# Mutating a minibinder against a DUF4365 domain-containing protein

The target is a DUF4365 domain-containing protein from Gammaproteobacteria: MPQYKRKRRTRELMIADLSTNHIEYFALKAGFSIEKLEVDYGYDVRLYTYNNDGEFENGTIYFQLKATDNIDQYRLKSGGFSFPIEKKHLETWLKEIEPVILILFDAQEEKAYWVYLQLYFEQQNIFFDAIQTERFSVHLNEVVDVDAIRKWRNYKNSLFSQLYGHIKRHV

The starting design is a 63-residue minibinder: MTLEEVIAAFREALQELAEEVYEEEDDDDDDGFSGFSDDYSDAIEILYIAQRAMVALQRLRNQ

Predicted starting complex, target first:
Amino acid sequence: MPQYKRKRRTRELMIADLSTNHIEYFALKAGFSIEKLEVDYGYDVRLYTYNNDGEFENGTIYFQLKATDNIDQYRLKSGGFSFPIEKKHLETWLKEIEPVILILFDAQEEKAYWVYLQLYFEQQNIFFDAIQTERFSVHLNEVVDVDAIRKWRNYKNSLFSQLYGHIKRHV
Amino acid sequence: MTLEEVIAAFREALQELAEEVYEEEDDDDDDGFSGFSDDYSDAIEILYIAQRAMVALQRLRNQ
Repeated sequence: MPQYKRKRRTRELMIADLSTNHIEYFALKAGFSIEKLEVDYGYDVRLYTYNNDGEFENGTIYFQLKATDNIDQYRLKSGGFSFPIEKKHLETWLKEIEPVILILFDAQEEKAYWVYLQLYFEQQNIFFDAIQTERFSVHLNEVVDVDAIRKWRNYKNSLFSQLYGHIKRHV
Repeated sequence: MTLEEVIAAFREALQELAEEVYEEEDDDDDDGFSGFSDDYSDAIEILYIAQRAMVALQRLRNQ
């Protein structure tokens, strides 16, 4: 019999898929839908939201997902988790108009934590240009559940309400 | 010591700490995330606090 190595489904691939499934579960419970992005352009998943009549709402929410089998490497004694982000990628995400949510998924406990990146930096008055290192650590302390999904919708809707009627398409 | 001198000294110390605590980025080709060095996992708390202290110092300068 010929011996050759077939392509493997690694543990890393399995927990990445589990993290996406975890987010999708809660999105569906909230009455929303997700799209897995085929082109890995810095975002893994996009969330679509709907009003109480089931009508599509303008704007989406982007997600970056990180799954780990060893969440304790990020755990803070003071509570929550510290997660390092490369400054160069942070620039892209903070300049995004639509909300970008970072998700840290504990594959062992099957529990996810989140931070809304633009809001996090805004609330702490951390300007991108003030970052003095190649990486910056953000804090995650909020658990992903259906209420979190509804918060994300509210963040997006509030943002789009502020923008409506203030953007010019002609120059 | 002036505020600018304090900020400059703290920036240098922060950079040295970050170099010890963060893992090397050359092997990371994913979504812009990096890990912590296993050798310095206990310093993660200190790095977190130091980065926030640096932001606070820069806010004082801008007043």

Two binder helices and their connecting loop meet the target. On helix 1, R11 reaches target Q132, and Y22 lies against target P84 and R135. Loop residues F33 and F36 add aromatic contacts. Helix 2 runs from E45, beside the target's L76–S78 loop, past Q51 at the target's R135–H139 strand, to V55 against target I126.

All structures here are computed, and every verdict on binding is a prediction from a modeled interface, not a measurement. Each mutant is built on the best design so far, the incumbent, and compared with it.

Mutant 1. Introduced into this binder, D28Y/E45I is a predicted setback for binding. D28, on helix 1, has no stable partner, but E45 hydrogen-bonds to target S78 and the backbone of target K77 and S78. Isoleucine's side chain cannot make these bonds, a plausible cause, though the mutations are not separated and the mutant cannot be placed reliably.

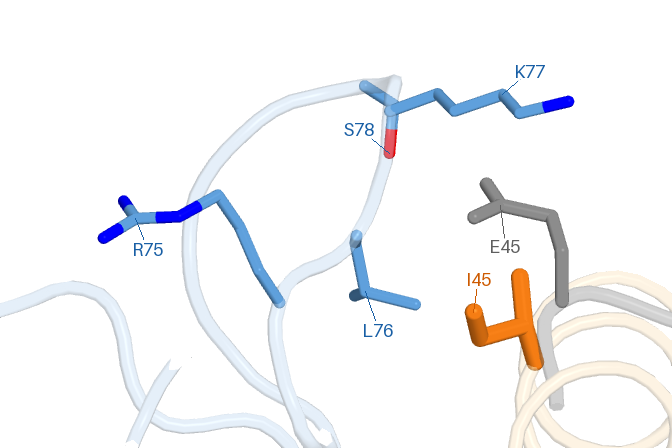
E45I beside target L76, K77 and S78, with the old side chain gray, the new one orange and target residues blue. Dashes in these pictures mark polar contacts in a single prediction; the description keeps to bonds found in a majority of the models.

Mutant 2. Once A18E/Q51E is made, the modeled interaction stays about as strong as the incumbent's. Position 18, on helix 1, touches target T133 either way. E51 gains a hydrogen bond to the target S137 side chain but gives up those to target T133 and the R135 backbone, while binder Y22 loses a bond to S137. These exchanges may cancel, and the starting design stays.

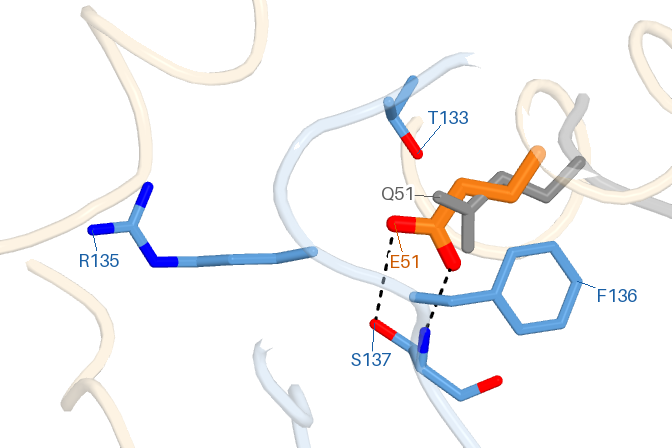
Q51E with target T133, R135, F136 and S137.

Mutant 3. Under Y22D, predicted affinity goes down. The tyrosine covers target P84 and R135 and hydrogen-bonds to target S137. No dependable pose emerges with aspartate, which is probably too short and polar to replace the ring, even with an arginine nearby.

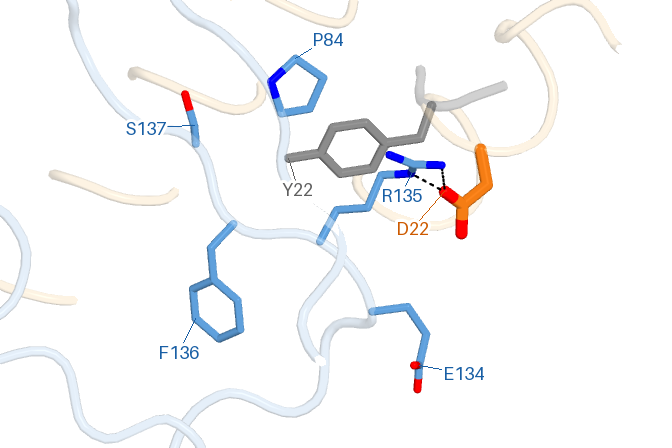
Y22D with target P84, R135 and S137.

Mutant 4. In predicted binding, F33W/E45A underperforms the incumbent. F33 nestles among target Q64, K66, F83, W93 and L102, where tryptophan may be too bulky, and alanine removes the hydrogen-bonding group of E45. With the mutant's placement uncertain, either could be responsible.

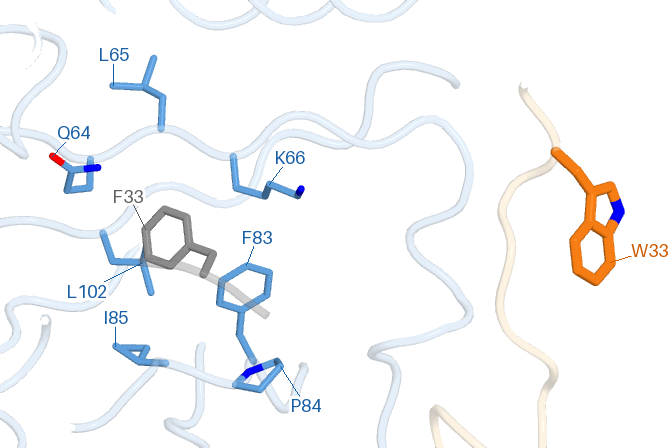
F33W laid onto the earlier design's pose, among target Q64, K66, F83 and L102.

Mutant 5. D28H/I44L/Q58V strengthens predicted binding and becomes the incumbent. On helix 2, I44 and Q58 only graze the target, whereas L44 rests on target Y74 and L76, and V58 on target D129, A130 and Q132. H28 has no steady contact. Closer nonpolar packing is a likely explanation, but the pose also shifts, and binder Y40 gains a hydrogen bond to the target Q73 backbone.

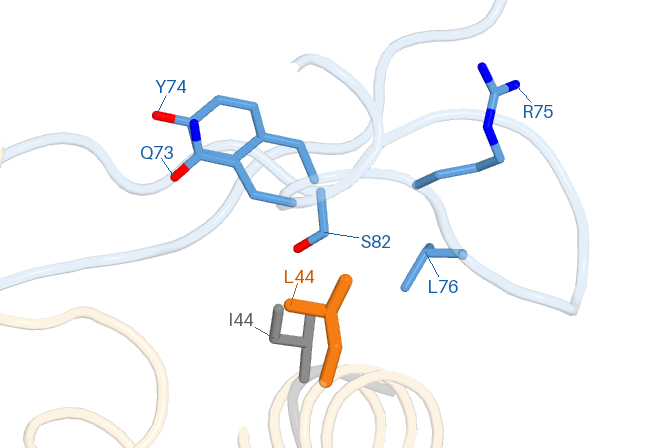
I44L with target Q73, Y74, L76 and S82.

Mutant 6. Introduced into the new incumbent, F36N/E45L is a large setback for predicted binding. Asparagine removes a ring that now lies against target N70, D72 and Q73, and leucine removes the carboxylate holding the target's K77–S78 loop. Both losses may matter, and the model finds no convincing arrangement.

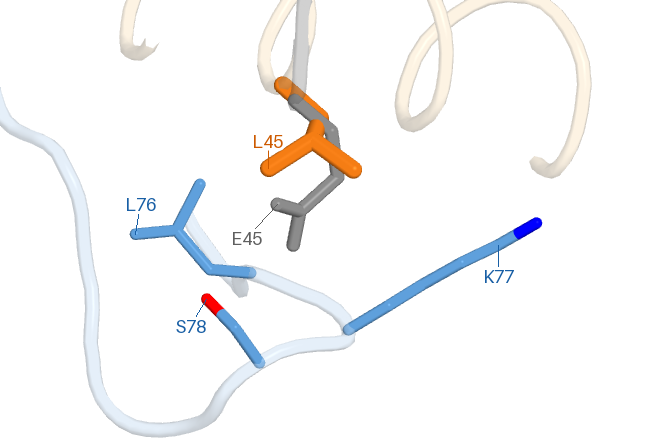
E45L laid onto the earlier design's pose, beside target L76, K77 and S78.

Mutant 7. Once E45D is made, the modeled interaction is severely undermined. Aspartate keeps the charge but is one methylene shorter, and the binder no longer docks reliably. Charge alone thus seems insufficient: the carboxylate probably needs glutamate's reach to bond with target K77 and S78.

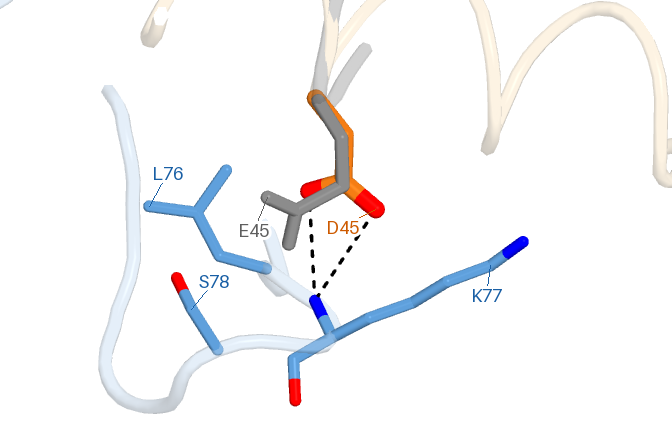
E45D with target L76, K77 and S78.

Mutant 8. Under R11Y, predicted affinity drops. R11 both leans on and hydrogen-bonds to target Q132, and tyrosine replaces its flexible, charged chain with a rigid ring. There is no trustworthy pose, so the contacts cannot show why this incumbent takes the swap badly.

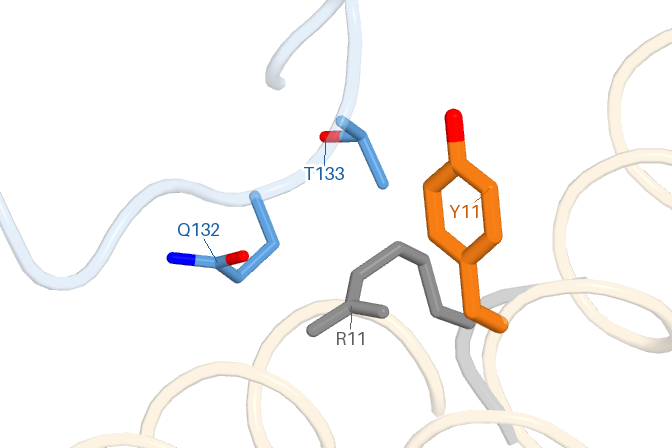
R11Y with target Q132 and T133.

Mutant 9. The R52N/R59M/N62K mutant's predicted binding parallels the incumbent's, and it is not kept. All three sit on helix 2, where position 52 has no steady partner before or after. M59 trades hydrogen bonds to the target Q124 and N125 backbone for contact with target F127. K62 turns a hydrogen bond to target D129 into a salt bridge, but binder R61 loses its own bridge there, suggesting an even exchange.

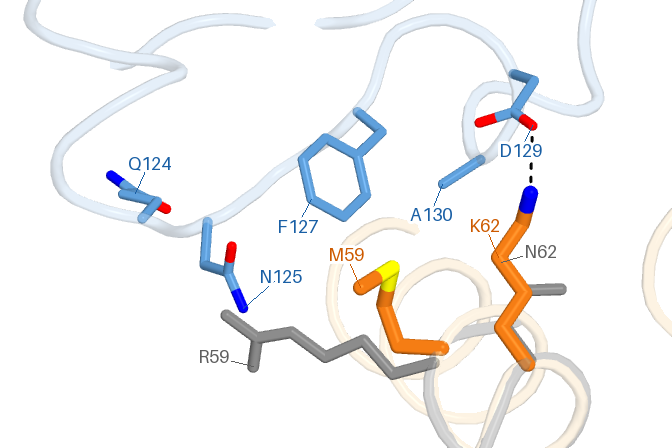
R59M and N62K with target Q124, N125, F127 and D129.

Mutant 10. Q51E/R59I weakens predicted binding. E51 adds a hydrogen bond to target S137 but slips off target F136. I59 loses arginine's bonds to the target backbone and, unlike methionine, finds nothing in return. Binder Y40 and N62 also lose hydrogen bonds, so the combined losses probably outweigh the gain.

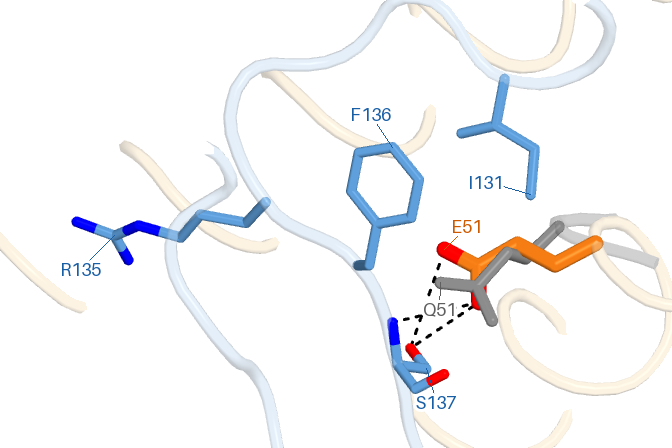
Q51E with target I131, R135, F136 and S137.

Mutant 11. Introduced together, D27Y/D38W/R61V is a major predicted setback. D27, on helix 1, has no lasting contact, loop residue D38 brushes target K77, and R61 forms a salt bridge with target D129. Valine cannot keep that bridge, but with three charges removed and no reliable pose, the cause remains open.

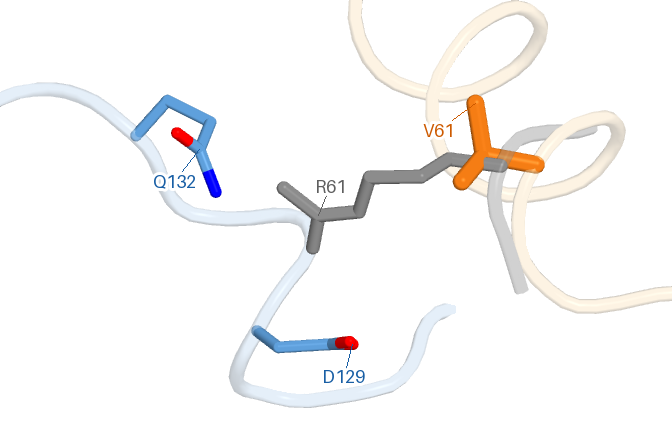
R61V laid onto the earlier design's pose, near target D129 and Q132.

Mutant 12. Once R11F is made, the predicted interaction is badly undermined, and the binder's position becomes uncertain. Phenylalanine has no polar group to offer target Q132. That may be why it fares worse than tyrosine, which retains a hydroxyl, on the same incumbent.

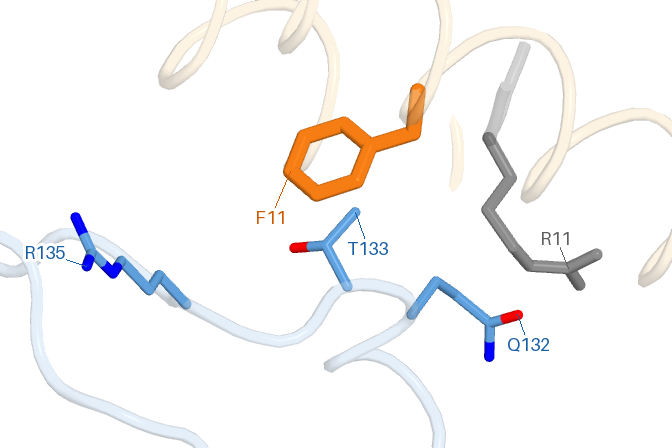
R11F laid onto the earlier design's pose, near target Q132, T133 and R135.

Mutant 13. Under E45W, computed affinity falls sharply, with no well-defined complex. A bulky indole cannot accept hydrogen bonds as the carboxylate does at target K77 and S78. This loop appears to need precisely placed polar atoms more than extra surface.

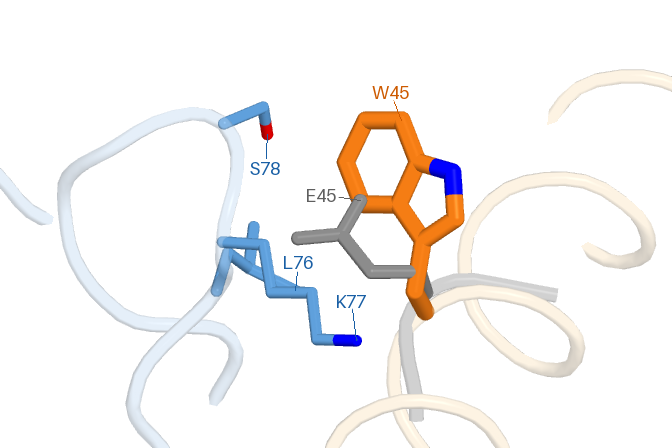
E45W laid onto the earlier design's pose, beside target L76, K77 and S78.

Mutant 14. In predicted binding, Q51E alone outperforms the incumbent and replaces it. E51 keeps glutamine's packing against target F136 and S137 and its bond to the S137 backbone, and adds one to the serine's hydroxyl. Binder R52 now engages target Y120, F136 and the S137 backbone. This network apparently outweighs contacts lost at binder Y48, V58 and R59. Mutant 10 differs only by R59I, which marks that mutation as the liability there.

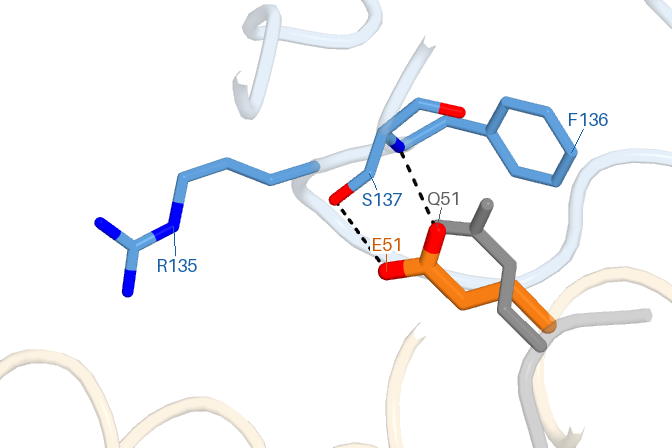
Q51E with target R135, F136 and S137.

Mutant 15. Q15Y/Y22V/V58F greatly weakens predicted binding. Large rings replace Q15, which skims target Q132 and T133 from helix 1, and V58, which sits against target A130 and Q132. Valine at 22 removes the ring on target P84 and the hydroxyl bonded to target S137. That echoes Y22D, but no mutation is isolated and the pose is unresolved.

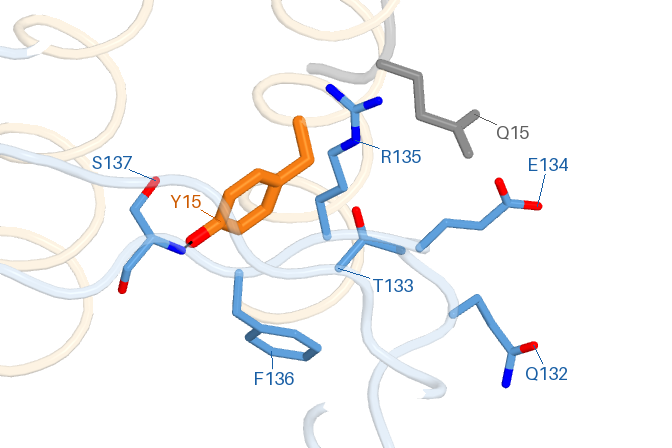
Q15Y with target Q132, T133 and neighboring residues through S137.

Mutant 16. Introduced into this binder, E25L/S41Q is a predicted improvement and is carried forward. On helix 1, E25 touches only target Q73, while leucine also reaches target Y74 and P84, whose rings suit a nonpolar partner. On helix 2, Q41 keeps serine's contact with target K77 and adds a hydrogen bond to the target D72 backbone. Either may help, as may a new salt bridge from binder D26 to target R135 and bonds from binder D30 to target T68 and Q73.

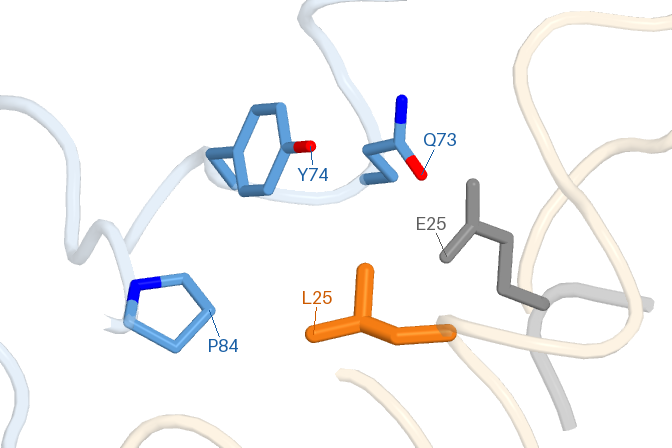
E25L with target Q73, Y74 and P84.

Mutant 17. Once L44T/V58L is made, the modeled interaction is roughly preserved, and the incumbent stays. The smaller threonine leaves target Y74 and hardly reaches target L76, while L58 extends from target A130 to Q132. Binder Q15 gains a hydrogen bond as D30 and Q41 lose theirs. Gains in one region may offset losses in the other.

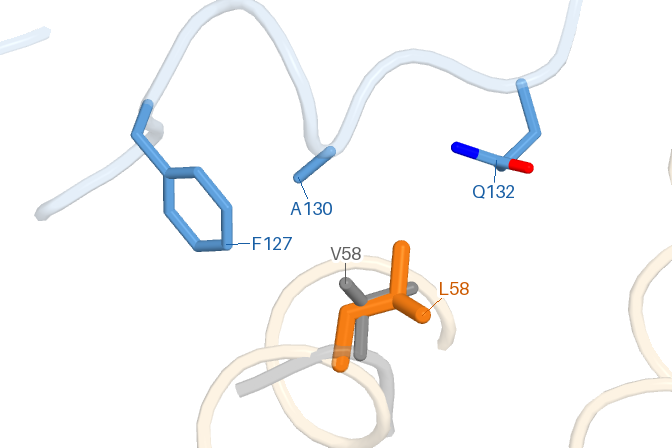
V58L with target F127, A130 and Q132.

Mutant 18. Under R11Y/Y48F, predicted affinity goes up, and both mutations are kept. By now R11 only grazes target Q132, so Y11 packs there with no hydrogen bond to sacrifice, which may explain the contrast with mutant 8. On helix 2, F48 retains target L76 and H139 and adds S82 and S137, perhaps seating better without the hydroxyl. Neither mutation is tested alone on this incumbent.

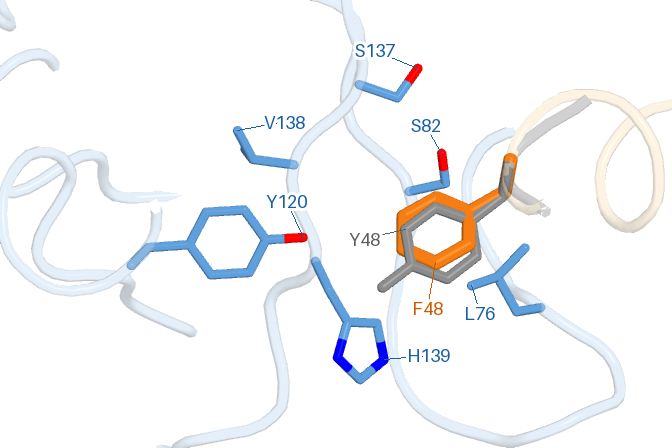
Y48F with target L76, S82, S137 and H139.

The best design overall is mutant 18, carrying R11Y/E25L/D28H/S41Q/I44L/Y48F/Q51E/Q58V. Its interface is confidently modeled, and it is predicted to bind far better than the start. Its sequence is: MTLEEVIAAFYEALQELAEEVYEELDDHDDDGFSGFSDDYQDALEILFIAERAMVALVRLRNQ

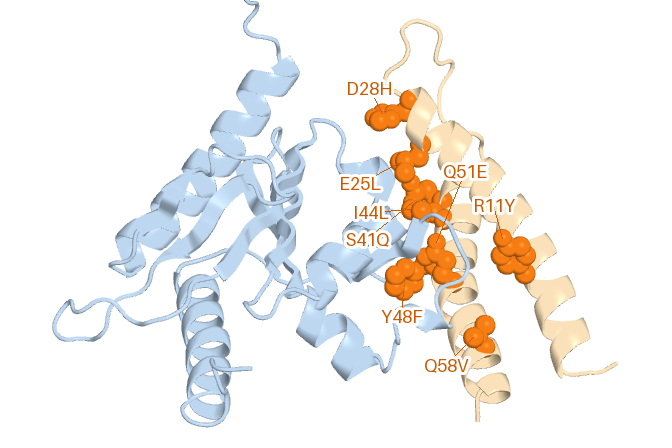
The final complex, with the target pale blue, the binder pale orange and side chains that differ from the start as orange spheres.

As for what this target wants, the predictions favor polar anchors surrounded by close packing. The anchors are a full-length glutamate at binder position 45 for the target's K77–S78 loop, another at 51 for target S137, supported by binder R52, and tyrosine at 22 across target P84 and R135. The favored packing residues, each introduced alongside other mutations, are leucines at 25 and 44 around target Y74, phenylalanine at 48 by target L76 and H139, and valine at 58 near target A130.

The predictions argue against shortening E45 or making it nonpolar, removing the ring at 22, and leaving position 59 without a contact, as isoleucine does. They also disfavor an aromatic at 11 while arginine there still hydrogen-bonds to target Q132, so that choice depends on the rest of the design.